# Fitting a helical minibinder to a cupredoxin domain

Covering a surface that mixes greasy side chains with histidines poses a chemical problem: a binder must shield the nonpolar groups from water without stranding the polar ones. The target here, a cupredoxin domain-containing protein from Sphingomonadaceae, offered such a surface, built largely from loops and a short helix.

Target sequence: MKHIAYLAVAVALIAPSAAQNPARVEIVLANFKFTPSAISLKAGQPVTLHFVNQGSGGHDFTAPEFFKAATMDTATRAKLGKKGRIDLSAGDSADVTLTPKVGNYKVKCGHFLHAGFGMTGTIIVS

Starting minibinder, 65 residues: SEEEMSDEEQEFYEKYAKHVKKTGILTKKDLKDFMKKNGIYDEEDFNIYGDLYFQFFKKRILALQ

All structures were computed, and the binding changes reflect how a predictive model judged each variant's interface, with nothing measured. Each trial mutated the baseline, meaning the best design up to that point.

In the starting model, the binder's first and second helices and a connecting loop gathered around target Phe112. Its third helix lay across target Phe32, Leu113, His114 and Phe117.

## The histidine edge and the surroundings of Phe112

The first trial, Asp45→Leu, replaced a third-helix carboxylate that hydrogen-bonded to target His114. The change was predicted to hurt binding, and the baseline stood. The variant could not be placed reliably on the target, but leucine cannot hydrogen-bond through its side chain, so the histidine probably lost a useful partner.

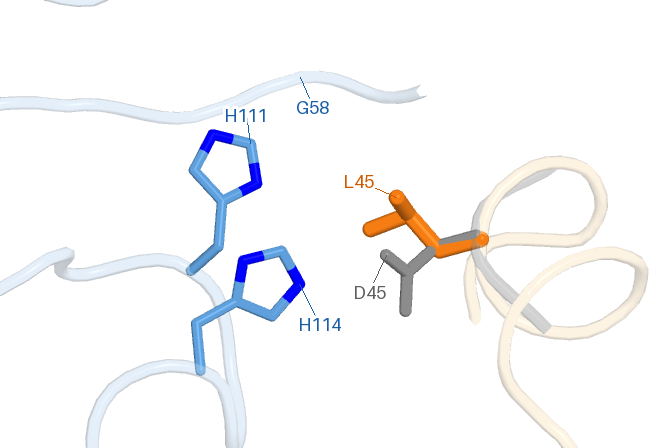
Asp45→Leu laid onto the earlier pose near target Gly58, His111 and His114, with the old side chain gray, the new one orange and target residues blue. Each close-up shows one of several predicted models, with close polar atoms joined by dashes; the description keeps to bonds found in a majority of the models.

Glu8→Gln removed a charge from the first helix, where the glutamate only grazed target Phe112. The mutation pushed predicted binding essentially nowhere and was not kept. Glutamine grazed the same ring, suggesting that the charge mattered little. Elsewhere, binder Tyr49 gained a hydrogen bond to target His59 and packing against His114, to no evident benefit.

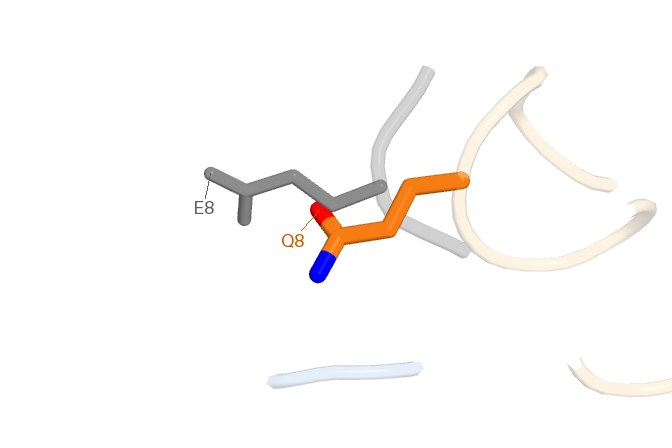
Glu8→Gln, with no target residue close enough to be drawn.

Glu3→Asp shortened an acidic side chain in the binder's N-terminal loop that brushed target Gly116 and Gly118. Set against the baseline, the variant's computed affinity came out even, and Glu3 stayed. Its pose was uncertain, which left the contacts unable to explain the result.

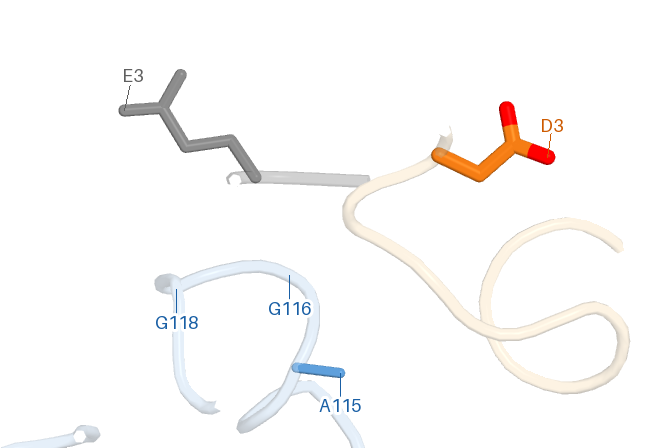
Glu3→Asp laid onto the earlier pose beside target Ala115, Gly116 and Gly118.

Phe12→Leu took away a first-helix aromatic ring that rested against target Phe112. Modelled binding went down, so the phenylalanine remained. No trustworthy pose emerged. Since leucine is also hydrophobic, I would infer that this position needed the ring's size or flat face as well as its greasiness.

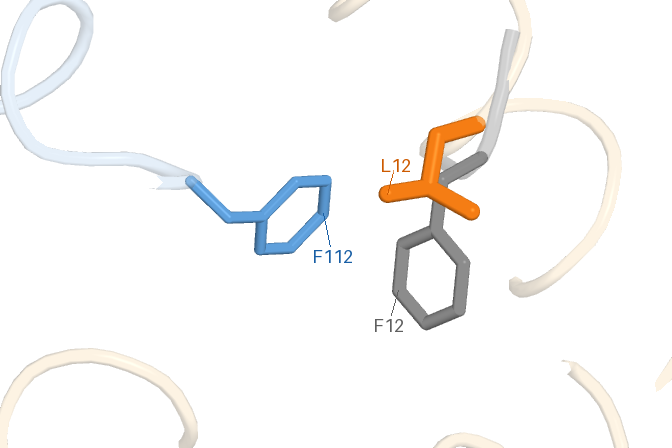
Phe12→Leu laid onto the earlier pose next to target Phe112.

Met35→Ser cut back another neighbor of target Phe112, this one packing from the second helix. For predicted binding it was inconsequential, and it was not adopted. Serine made no persistent target contact. Binder Asp45 and Tyr53 both lost their hydrogen bonds to target His114, but Asp45 found His111 instead, while binder Ile48 and Tyr49 settled against target Gly57. That rearrangement may have offset the losses.

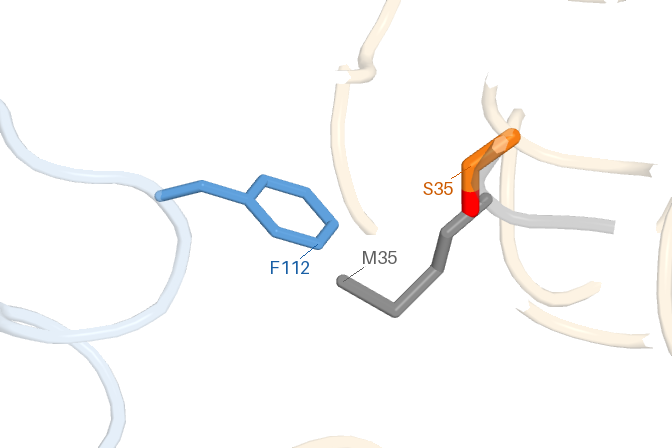
Met35→Ser beside target Phe112.

## The N-terminal loop

Glu2→Lys reversed a charge at a binder position with no lasting hold on the target. Relative to the baseline, the modelled interaction was neither stronger nor weaker, and the mutation was dropped. Lysine found no steady partner either, as would fit a residue left in solvent, although binder Tyr49 again picked up packing against target His114.

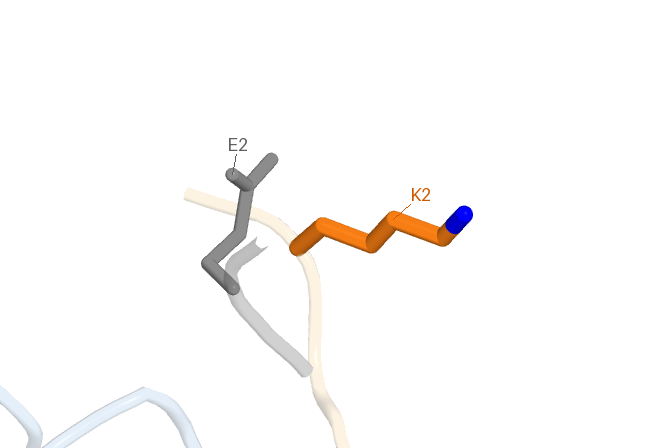
Glu2→Lys, with the old binder laid onto the new pose and no target residue near enough to draw.

Glu4→Asn put a shorter, neutral side chain where the glutamate skimmed target Ala115 and Gly116. This change helped predicted binding and entered the baseline. Asparagine skimmed the same residues, so the contacts did not account for the gain. Removing a charge from an acidic stretch beside an uncharged surface might have helped, but that is conjecture.

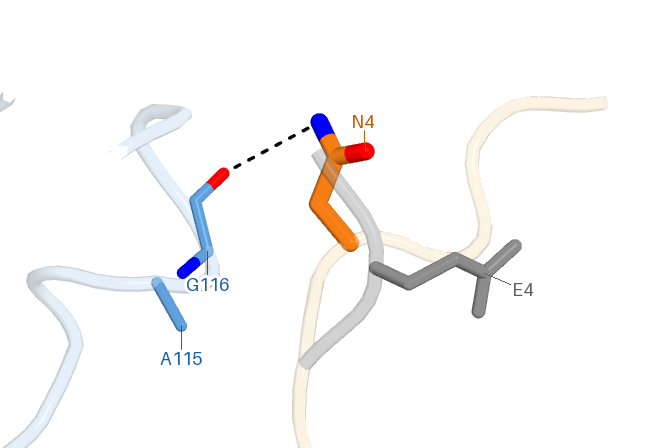
Glu4→Asn near target Ala115 and Gly116.

## The tyrosines of the third helix

Tyr53→Thr replaced a binder side chain that lay against target Leu113 and Phe117 and hydrogen-bonded to His114. It pushed predicted binding sharply downward and was discarded. No dependable pose was found. Tyrosine suits a mixed surface because its ring covers nonpolar groups while its hydroxyl serves a polar one. Threonine also has a hydroxyl, but probably lacked the reach for either job.

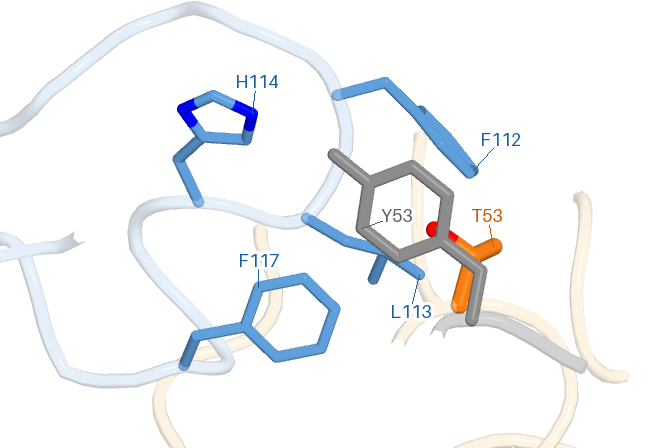
Tyr53→Thr among target Phe112, Leu113, His114 and Phe117.

Tyr49→Thr made the same exchange one turn earlier, where the ring now packed against target Phe32 and His114. The variant's expected affinity came out far behind the baseline's, and Tyr49 stayed. Again the placement was unreliable. Losing a broad ring likely left a gap, and β-branched threonine may also have unsettled the helix.

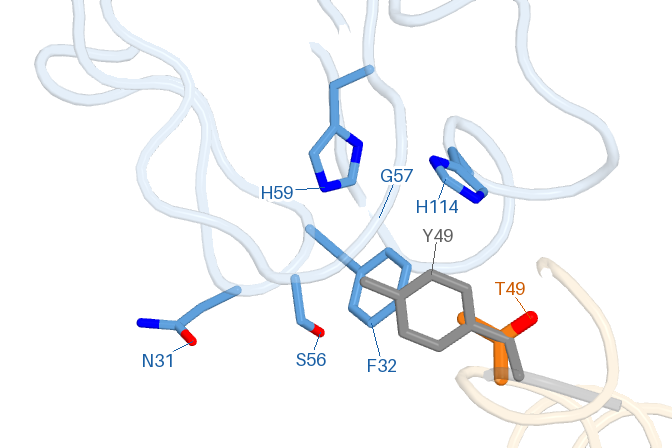
Tyr49→Thr with target Asn31, Phe32, Ser56, Gly57, His59 and His114.

## The first helix and the loop beside Phe112

Glu9→Gln neutralized a first-helix residue that packed against target Phe112 and Leu113 and hydrogen-bonded to the Leu113 backbone. Computed binding stayed put, so the glutamate was retained. The pose shifted, however. Gln9 lay against target Gly116 and bonded to its backbone, binder Ser6 also met Gly116, and binder Glu8 took over the packing and backbone bond at Leu113, which binder Phe57 no longer touched. One glutamate apparently stood in for another.

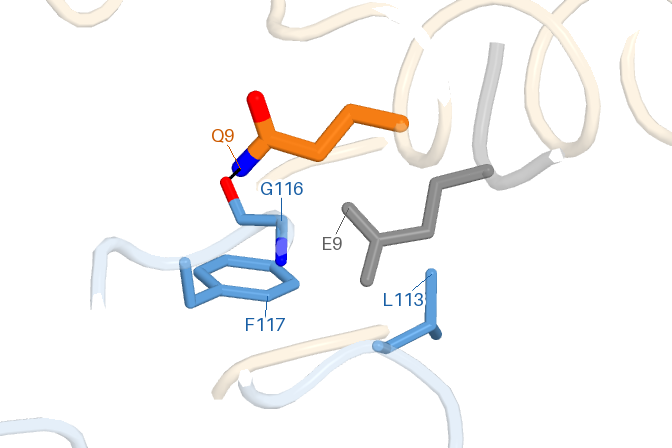
Glu9→Gln, with the old binder laid onto the new pose, near target Leu113, Gly116 and Phe117.

Ile40→Val trimmed one carbon from a binder loop residue nestled against target Phe112. For predicted binding this was beneficial, and Val40 was carried forward. Valine kept the contact, while binder Glu8 now packed against Phe112, Met5 against target Gly116 and Asn4 against Gly118. The smaller side chain plausibly let the binder's N-terminal end seat more closely.

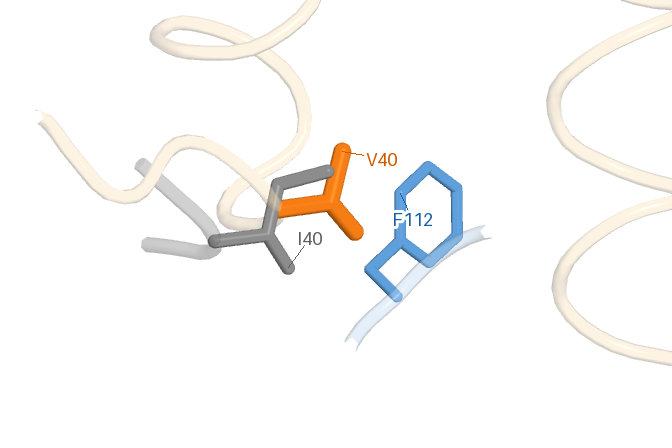
Ile40→Val against target Phe112.

Thr23→Ser removed a methyl group from a part of the first helix that made no sustained target contact. The modelled interaction was no stronger or weaker than the baseline's, and Thr23 stayed. Serine likewise remained off the interface, which probably explains the indifference, though binder Ile48 came to rest on target Ser56.

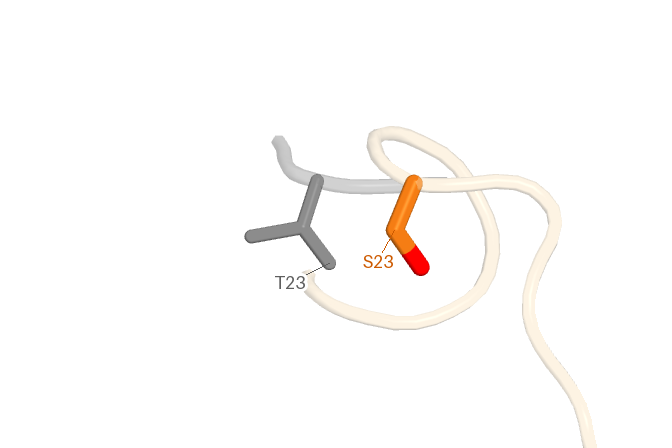
Thr23→Ser, with no target residue within drawing distance.

## The Ser56 loop and the rim of the site

Ile48→Leu moved the branch point of a third-helix side chain that only just reached target Ser56 and Gly57. The change was predicted to help binding and became part of the baseline. Leucine packed properly against Ser56, while binder Asn4 lost its packing on target Gly118. Leucine's shape probably fitted this loop better, and it also generally favors helices more than isoleucine does.

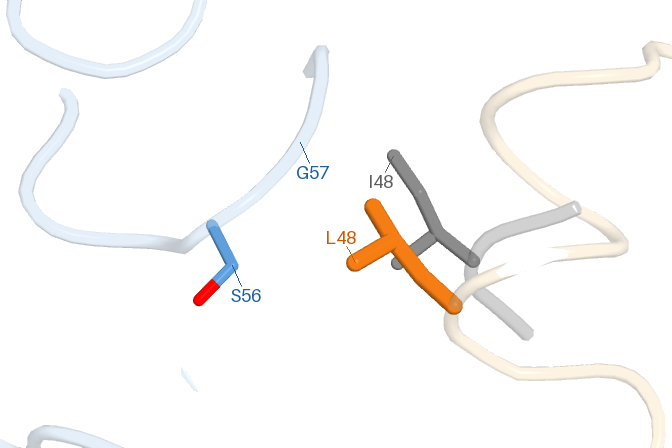
Ile48→Leu beside target Ser56 and Gly57.

Glu3→Asp was then tried on this newer baseline, where the loop glutamate faintly touched target Gly116. It moved predicted binding in neither direction and was again left out. Aspartate held no stable contact, suggesting that the glutamate's light touch had contributed little.

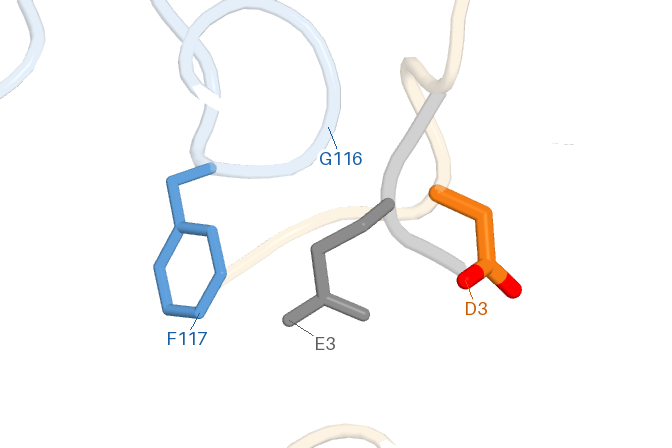
Glu3→Asp near target Gly116 and Phe117.

Leu48→His placed a polar ring where the binder's leucine lay against target Ser56. Its computed affinity came out far behind, and leucine was kept. Yet histidine still packed against Ser56 and even hydrogen-bonded to it, so the contacts alone did not explain the drop. Perhaps the bond failed to repay the cost of stripping water from the imidazole, which neither isoleucine nor leucine had to pay.

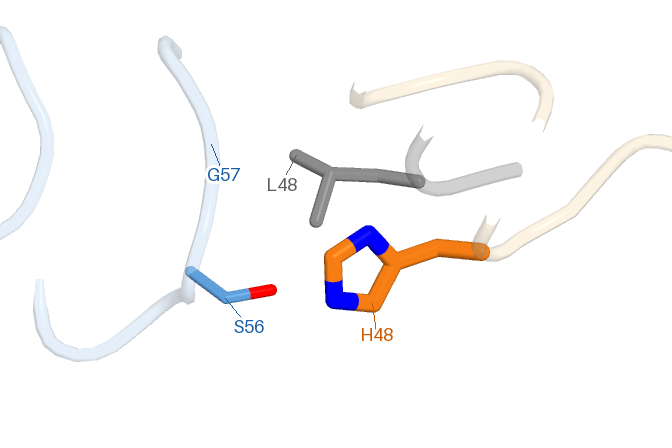
Leu48→His beside target Ser56 and Gly57.

Asp45→Ser offered a small hydroxyl in place of the binder carboxylate bonded to target His114. Predicted binding went down steeply, and the aspartate remained. Serine made no consistent contact, binder Tyr53 lost its own bond to His114, and binder Leu48 left Ser56. New packing of binder Phe56 on target Leu113 and Phe57 on Phe112 did not make up for this. Taken with the leucine variant, the result suggested that this position needed the carboxylate's charge or hydrogen-bonding geometry.

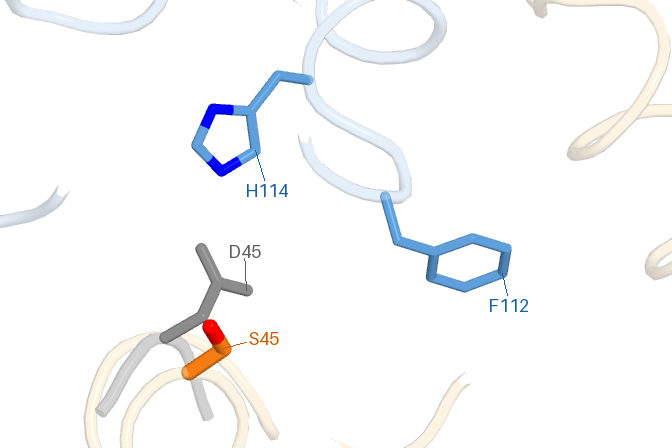
Asp45→Ser near target Phe112 and His114.

Ser6→Asp added a negative charge to the binder's N-terminal loop, where serine had no regular target partner. Relative to the baseline, it made the predicted interaction stronger, and it was kept. Aspartate formed a salt bridge with Lys108 on a target strand, most likely adding an electrostatic anchor beside the hydrophobic patch.

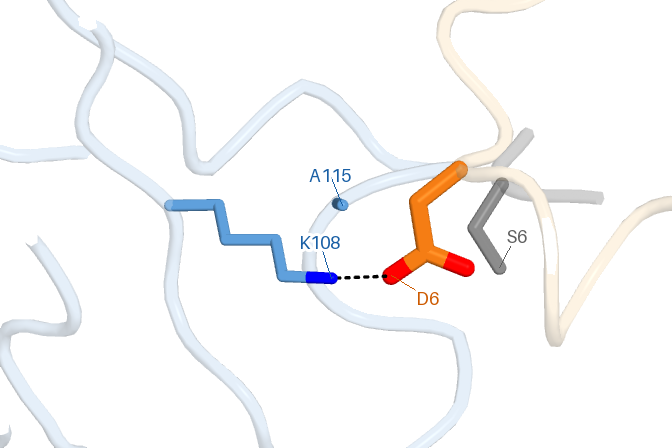
Ser6→Asp with target Lys108 and Ala115.

## The interface as a whole

The best design carried Glu4→Asn + Ser6→Asp + Ile40→Val + Ile48→Leu. It was predicted to bind far better than the start, with a confidently modelled interface.

Final sequence: SEENMDDEEQEFYEKYAKHVKKTGILTKKDLKDFMKKNGVYDEEDFNLYGDLYFQFFKKRILALQ

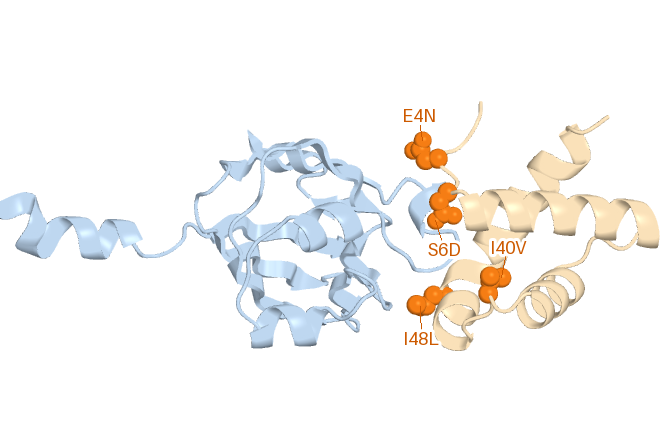
The final complex, with the target pale blue, the binder pale orange and the side chains that differ from the start as orange spheres.

The predictions favored an aromatic core: binder Phe12 against target Phe112, Tyr49 against Phe32, and Tyr53 across Leu113 and Phe117 with a hydrogen bond to His114. Binder Leu52, Phe56 and Phe57 completed this hydrophobic cover but were never varied. Around the core, the models preferred well-fitted aliphatic side chains, valine at binder position 40 against Phe112 and leucine at 48 against Ser56.

Among polar groups, they favored carboxylates with definite partners, binder Asp45 for target His114 and Asp6 for Lys108, along with asparagine at position 4 for reasons that remained unclear. Binder Glu9 bonded to the backbone of target Leu113 and Gly116, though glutamine was tolerated there. Positions 2, 3, 8, 23 and 35 also accepted the substitutions tried.

What the predictions argued against was shrinking the aromatics at 12, 49 or 53, giving up the carboxylate at 45, or putting histidine at 48, even when it brought a new hydrogen bond.